Engineer: The target is Fic, the filamentation induced by cAMP protein from Pseudomonadota.

Target sequence: MLYMLDAVEKTAAEGITTIQDINSLLLDYKHCIRAKHKFYSQDLINNLFSYPYTKIEFVQHDLKVSRLTATRYLDVLAEDGLLVKRKFGRSNHYINEPLFRILTGEPPPTGE

Starting minibinder: SSSIREKMFDLLYKLIDAAKKKDEKKAKETLKELEKVAEEAGGKLAVRMVAYGKAISDNILNDN

Predicted complex (target, then binder):
Amino acid sequence: MLYMLDAVEKTAAEGITTIQDINSLLLDYKHCIRAKHKFYSQDLINNLFSYPYTKIEFVQHDLKVSRLTATRYLDVLAEDGLLVKRKFGRSNHYINEPLFRILTGEPPPTGE
Amino acid sequence: SSSIREKMFDLLYKLIDAAKKKDEKKAKETLKELEKVAEEAGGKLAVRMVAYGKAISDNILNDN
Repeated sequence: MLYMLDAVEKTAAEGITTIQDINSLLLDYKHCIRAKHKFYSQDLINNLFSYPYTKIEFVQHDLKVSRLTATRYLDVLAEDGLLVKRKFGRSNHYINEPLFRILTGEPPPTGE
Repeated sequence: SSSIREKMFDLLYKLIDAAKKKDEKKAKETLKELEKVAEEAGGKLAVRMVAYGKAISDNILNDN
């Protein structure tokens, strides 16, 4: 009985820790972007956290902006250190590295 | 294995999409389905996927 209770407690702690880490990261990203950039929006935050990576096309769709504007936003956030730009195949991916690590426990792939 | 993992990823993306569309009913139904599949899969990755889906969908649905 004690062994089964210990296993259940360990699993519950993993889920709680993951939720807490993501919520802390969300808050950190909101504060960092809002403090530095007029282009901050909740749609941008939702885009950056809906997958462990984003792309220019995703930002264009979610924020309803031009490709040039979406590229500018993502490159600025990469310069800030909030995203890591990596090339996979023919397209650039902008990786939310802390989020990727929280979900998978590993660093993101390096790409090409 | 790969079939149940693929199903969990599909459900996760469906959950987040429903949240983006502000469809709370579909999001709640999809989260319950994800939790059920994750319980069958087991392991730390499954636990983290459910936690991620819940945290992100709640953030999207509750942003003011």

Analyst: All structures and binding effects here are computed, not measured.

Engineer: What do R48H, I60L and D63Y do together?

Analyst: Predicted binding is greatly reduced, with no reliable pose. Binder R48 normally forms a salt bridge with target E14 and hydrogen-bonds to the target's L103 backbone. Histidine, shorter and mostly neutral, probably cannot do both. The substitutions facing target N46 and Q42 may also contribute.

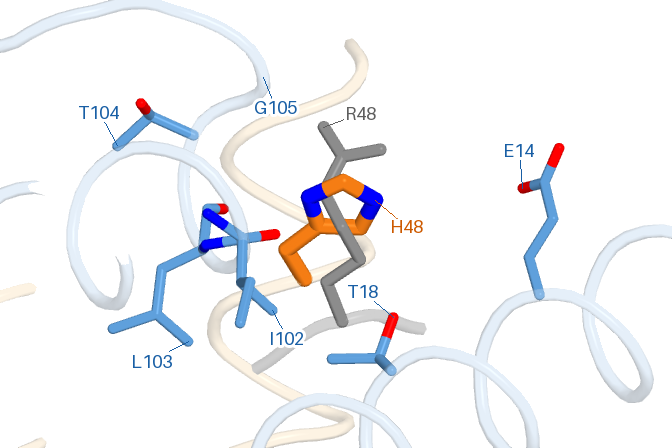
R48H near target E14, T18 and L103, with the old side chain gray, the new one orange and target residues blue. The close-ups each come from a single predicted structure, whose polar contacts are dashed; a bond that most other predictions lack is treated as absent in the text.

Engineer: And N59F alone?

Analyst: It gives a large predicted loss and no dependable placement. Binder N59 rests on target L26 and hydrogen-bonds to target K30 and N46. Phenylalanine cannot make those bonds, which may matter in this setting.

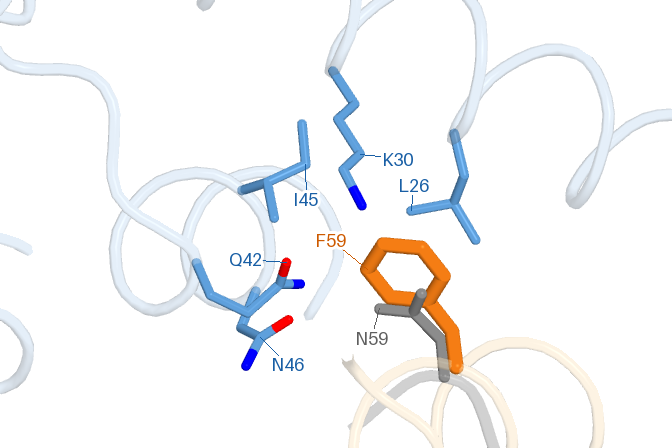
N59F beside target L26, K30 and N46.

Engineer: How about L45Y, Y52F and I60V?

Analyst: That candidate is a far poorer predicted binder, with an uncertain pose. Binder Y52 hydrogen-bonds to the target backbone at F49, S50 and Y51, so losing its hydroxyl is a plausible cause, though the other substitutions are not ruled out.

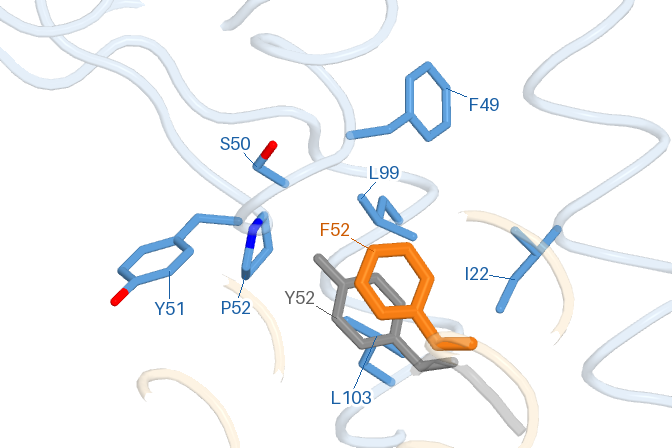
Y52F among target I22, F49, S50, Y51 and L99.

Engineer: What happens with Y13W and R48Q?

Analyst: Predicted binding is much weaker, and the complex is unresolved. Glutamine lacks the charge that pairs binder R48 with target E14, while tryptophan adds bulk against target Y51. Either could be responsible.

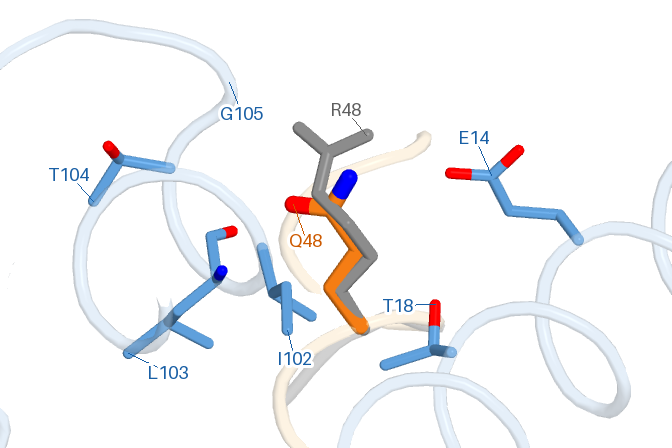
R48Q overlaid on the earlier pose, near target E14 and L103.

Engineer: What about I56V?

Analyst: Predicted binding is improved, making this the working design. Valine, one carbon smaller, still sits against target F49, and binder N59 loses its hydrogen bond to target N46. The helix may settle more comfortably, but the contacts don't explain the gain.

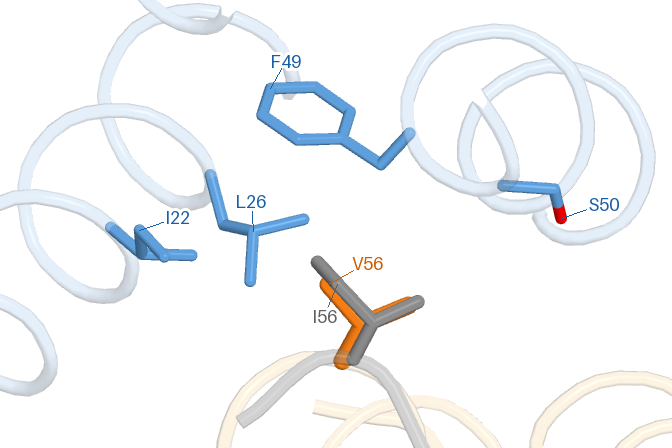
I56V next to target I22, L26 and F49.

Engineer: Suppose we add Y13M and I60M.

Analyst: The pair is predicted to bind more tightly, and both carry forward. Binder M13 keeps the tyrosine's contact with target Y51, and M60 extends from target N46 to S50 as well. Flexible methionines may fit better here, though neither is assessed alone. Binder R48 gives up a hydrogen bond to the target's I102 backbone.

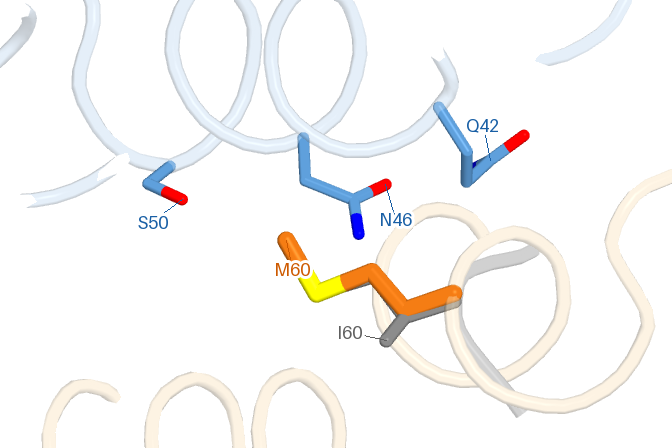
I60M beside target Q42, N46 and S50.

Engineer: Next, K20N with D63N?

Analyst: The predicted loss is large, leaving no trustworthy pose. Binder K20 forms a salt bridge with target D62 and a hydrogen bond to target S50, and asparagine probably lacks the reach and charge to replace it. Binder D63, against target Q42, changes more conservatively.

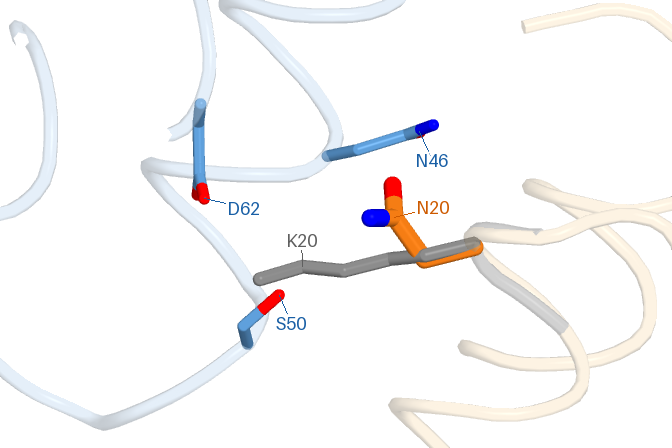
K20N overlaid on the earlier pose, near target S50 and D62.

Engineer: How do F9M, V47N and Y52V fare?

Analyst: They are predicted to bind far more weakly, in no clear arrangement. Valine is likely too small to replace binder Y52 against target I22, L99 and L103, and it has no hydroxyl. Binder F9 and V47, touching target Y51 and E14 respectively, could matter too.

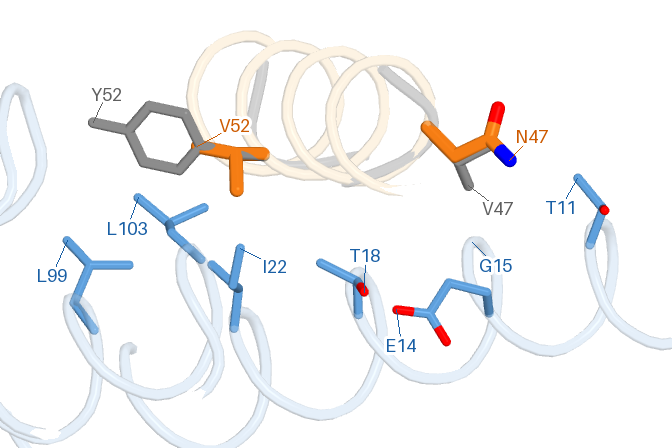
Y52V and V47N overlaid on the earlier pose, near target E14, I22 and L99.

Engineer: And K44R, R48L and Y52M?

Analyst: Predicted binding falls steeply, without a credible pose. Binder position 44 stays positive beside target E14, but leucine cannot form R48's salt bridge, nor methionine Y52's hydroxyl bonds. Hydrophobic bulk seems insufficient at these sites.

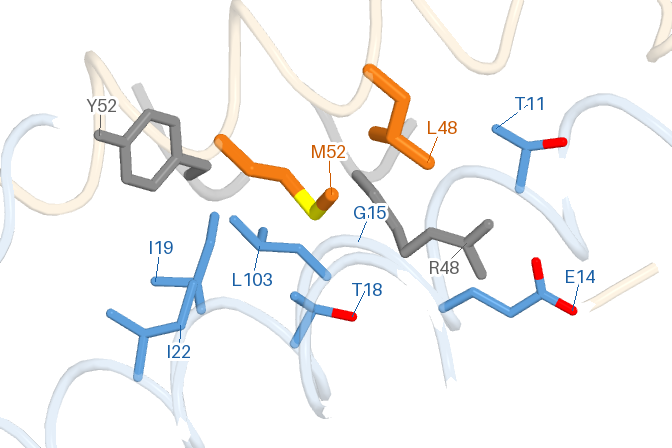
Y52M and R48L near target E14, T18, I22 and L103.

Engineer: What comes of K44S, V47I and N59F?

Analyst: This is a better predicted binder and becomes the working design. Binder S44 hydrogen-bonds to target E14, where lysine only rested, and I47 adds contact with target T11. Binder F59 keeps target L26 and trades the bond to K30 for hydrophobic contact with I45. Elsewhere, binder K54 meets target I19, the backbone of binder M60 and N62 bonds to target Q42, and binder K20 loses its bond to target S50.

N59F alone was a predicted loss in the starting design, so its effect probably depends on its surroundings. For instance, the asparagine's bond to target N46 was already gone this time.

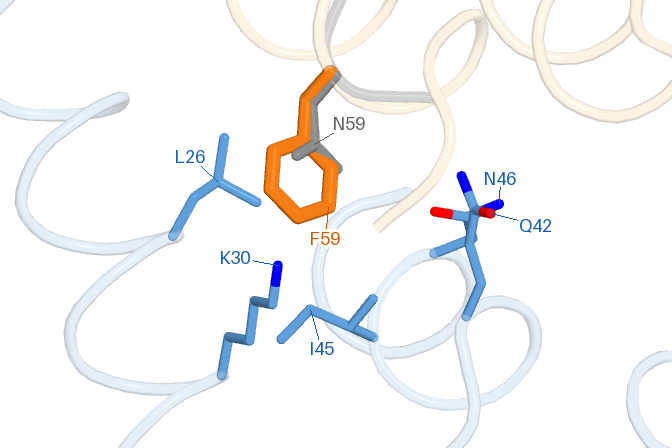
N59F among target L26, K30 and I45.

Engineer: What about E24K with V56I?

Analyst: Predicted binding is sharply reduced, and placement is unreliable. Binder E24 has no lasting target contact, though reversing its charge could act indirectly. Restoring isoleucine against target F49 undoes an earlier gain and may crowd the site.

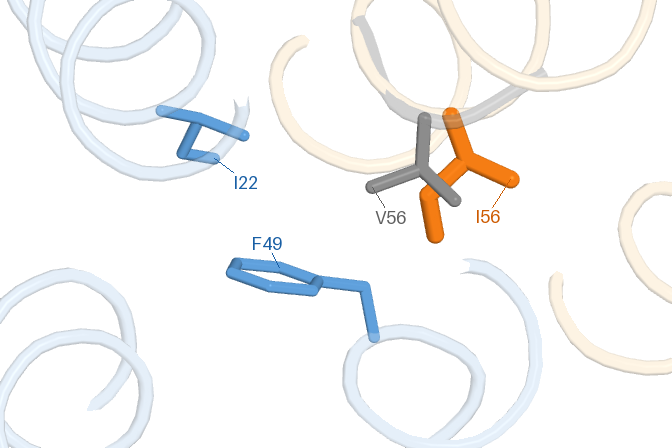
V56I overlaid on the earlier pose, beside target I22 and F49.

Engineer: And R5E by itself?

Analyst: It is a much poorer predicted binder, with no settled pose. Binder R5 doesn't consistently touch the target, so contacts offer no explanation. The charge reversal might disturb the binder's fold or overall electrostatics.

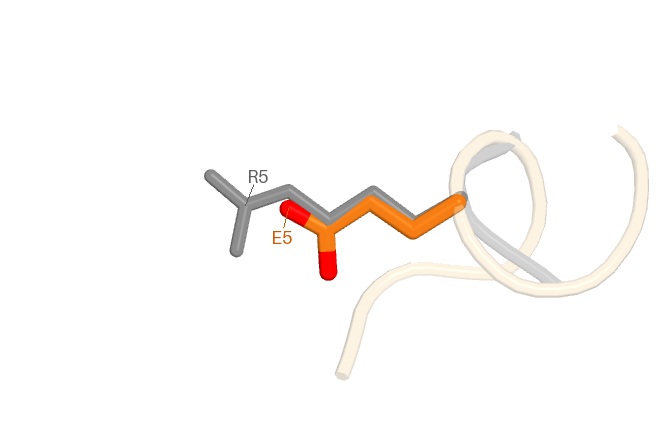
R5E overlaid on the earlier pose, with no target residue close enough to draw.

Engineer: How do K22H, A55Y and V56F turn out?

Analyst: They bring a large predicted loss and an ill-defined complex. Binder A55 nestles against target I19 and I22, and V56 against target F49, so two aromatic rings probably overfill the space. Binder K22 only grazes target Q42.

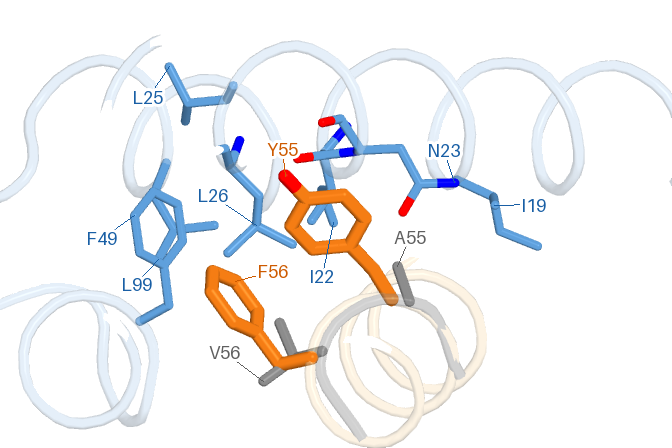
A55Y and V56F overlaid on the earlier pose, near target I19, I22 and F49.

Engineer: What does L12A do?

Analyst: Predicted binding is weaker. Neither side chain holds a target contact, yet the interface shifts. Binder A51 leaves target G15, binder K54 leaves target I19, and binder M60 loses its backbone bond to target Q42. Other contacts appear, including binder K20's bond to target S50. The leucine may brace the binder's helices.

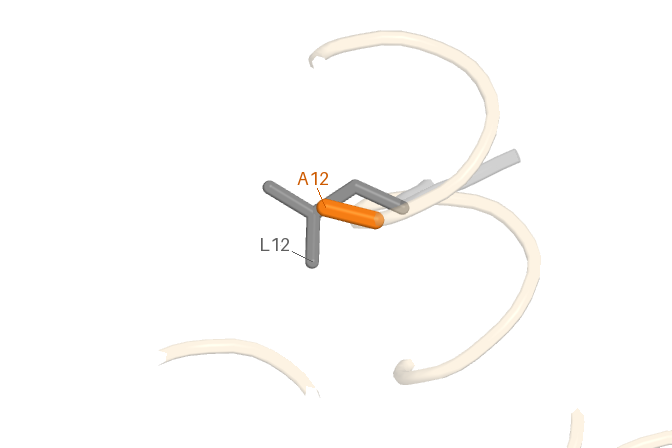
L12A, with no target residue near enough to show.

Engineer: And K22L with R48V?

Analyst: The pair is predicted to bind much more weakly, with no convincing pose. Binder K22 merely brushes target Q42, so the likelier cause is valine's inability to replace R48's salt bridge to target E14.

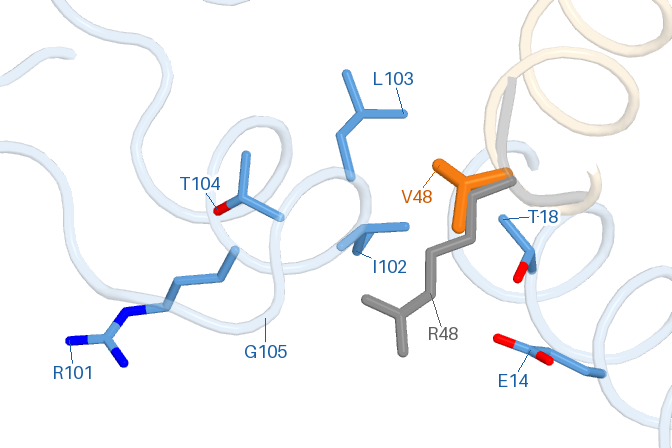
R48V overlaid on the earlier pose, near target E14 and L103.

Engineer: How about K54F, F59M and D63N?

Analyst: Predicted binding is reduced. Binder F54 still touches target I19, M59 retains target L26 and I45, and N63 leans on target Q42. Binder K20 regains its bond to target S50, but the backbone of binder M60, N62 and N64 lets go of target Q42, which may account for the loss.

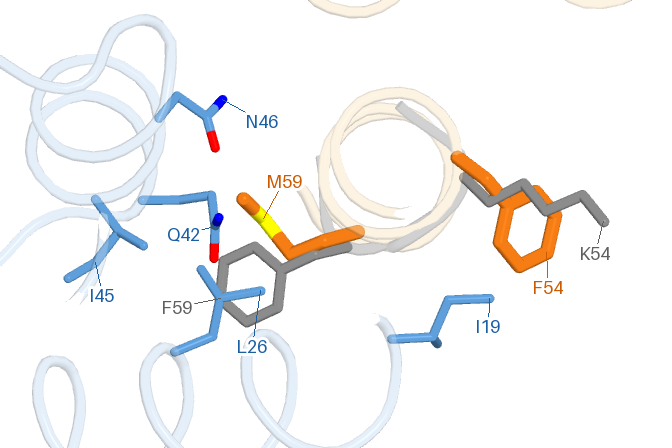
F59M and K54F beside target I19, L26 and I45.

Engineer: What of K22I, I47M and M60Q?

Analyst: Predicted binding is far weaker, and the pose is uncertain. Polar glutamine may not reproduce binder M60's fit against target N46 and S50, and methionine may sit differently on target T11 and E14. Binder K22 has little contact to lose. No single cause can be isolated.

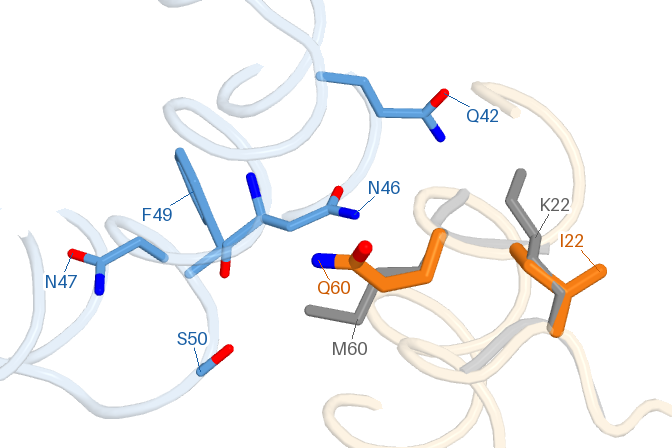
M60Q and K22I overlaid on the earlier pose, near target Q42, N46 and S50.

Engineer: Which design comes out best overall?

Analyst: The working design with Y13M, K44S, V47I, I56V, N59F and I60M. It is a far better predicted binder than the start, and its interface is modelled with confidence.

Final sequence: SSSIREKMFDLLMKLIDAAKKKDEKKAKETLKELEKVAEEAGGSLAIRMVAYGKAVSDFMLNDN

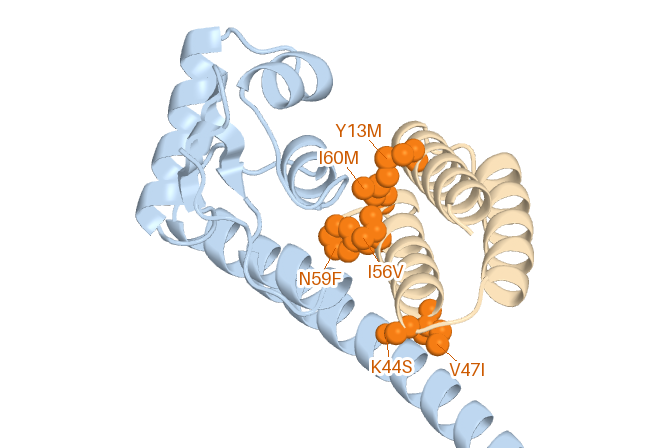
The whole final complex, with the target pale blue, the binder pale orange and side chains that differ from the start as orange spheres.

Engineer: So what does this target want from a binder?

Analyst: The predictions favor a closely fitting third helix with polar anchors. Binder R48 pairs with target E14, while binder Y52 lays its ring against target I22, L99 and L103 and bonds to nearby backbone. From the first helix, binder K20 pairs with target D62. Every candidate replacing one of these is a large predicted loss, though always alongside other substitutions.

Small side chains suit binder positions 51, 55 and 56, facing target G15, I19, I22 and F49. Around them, the predictions favor binder S44 and I47 near target E14, M13 on target Y51, M60 on target N46 and S50, and F59 on target L26 and I45, although these gains come in combination. They also favor keeping the binder's tail bonded to target Q42.

They argue against removing the anchors, enlarging the small residues, or assuming that binder positions away from the interface, such as R5 and L12, are free to change.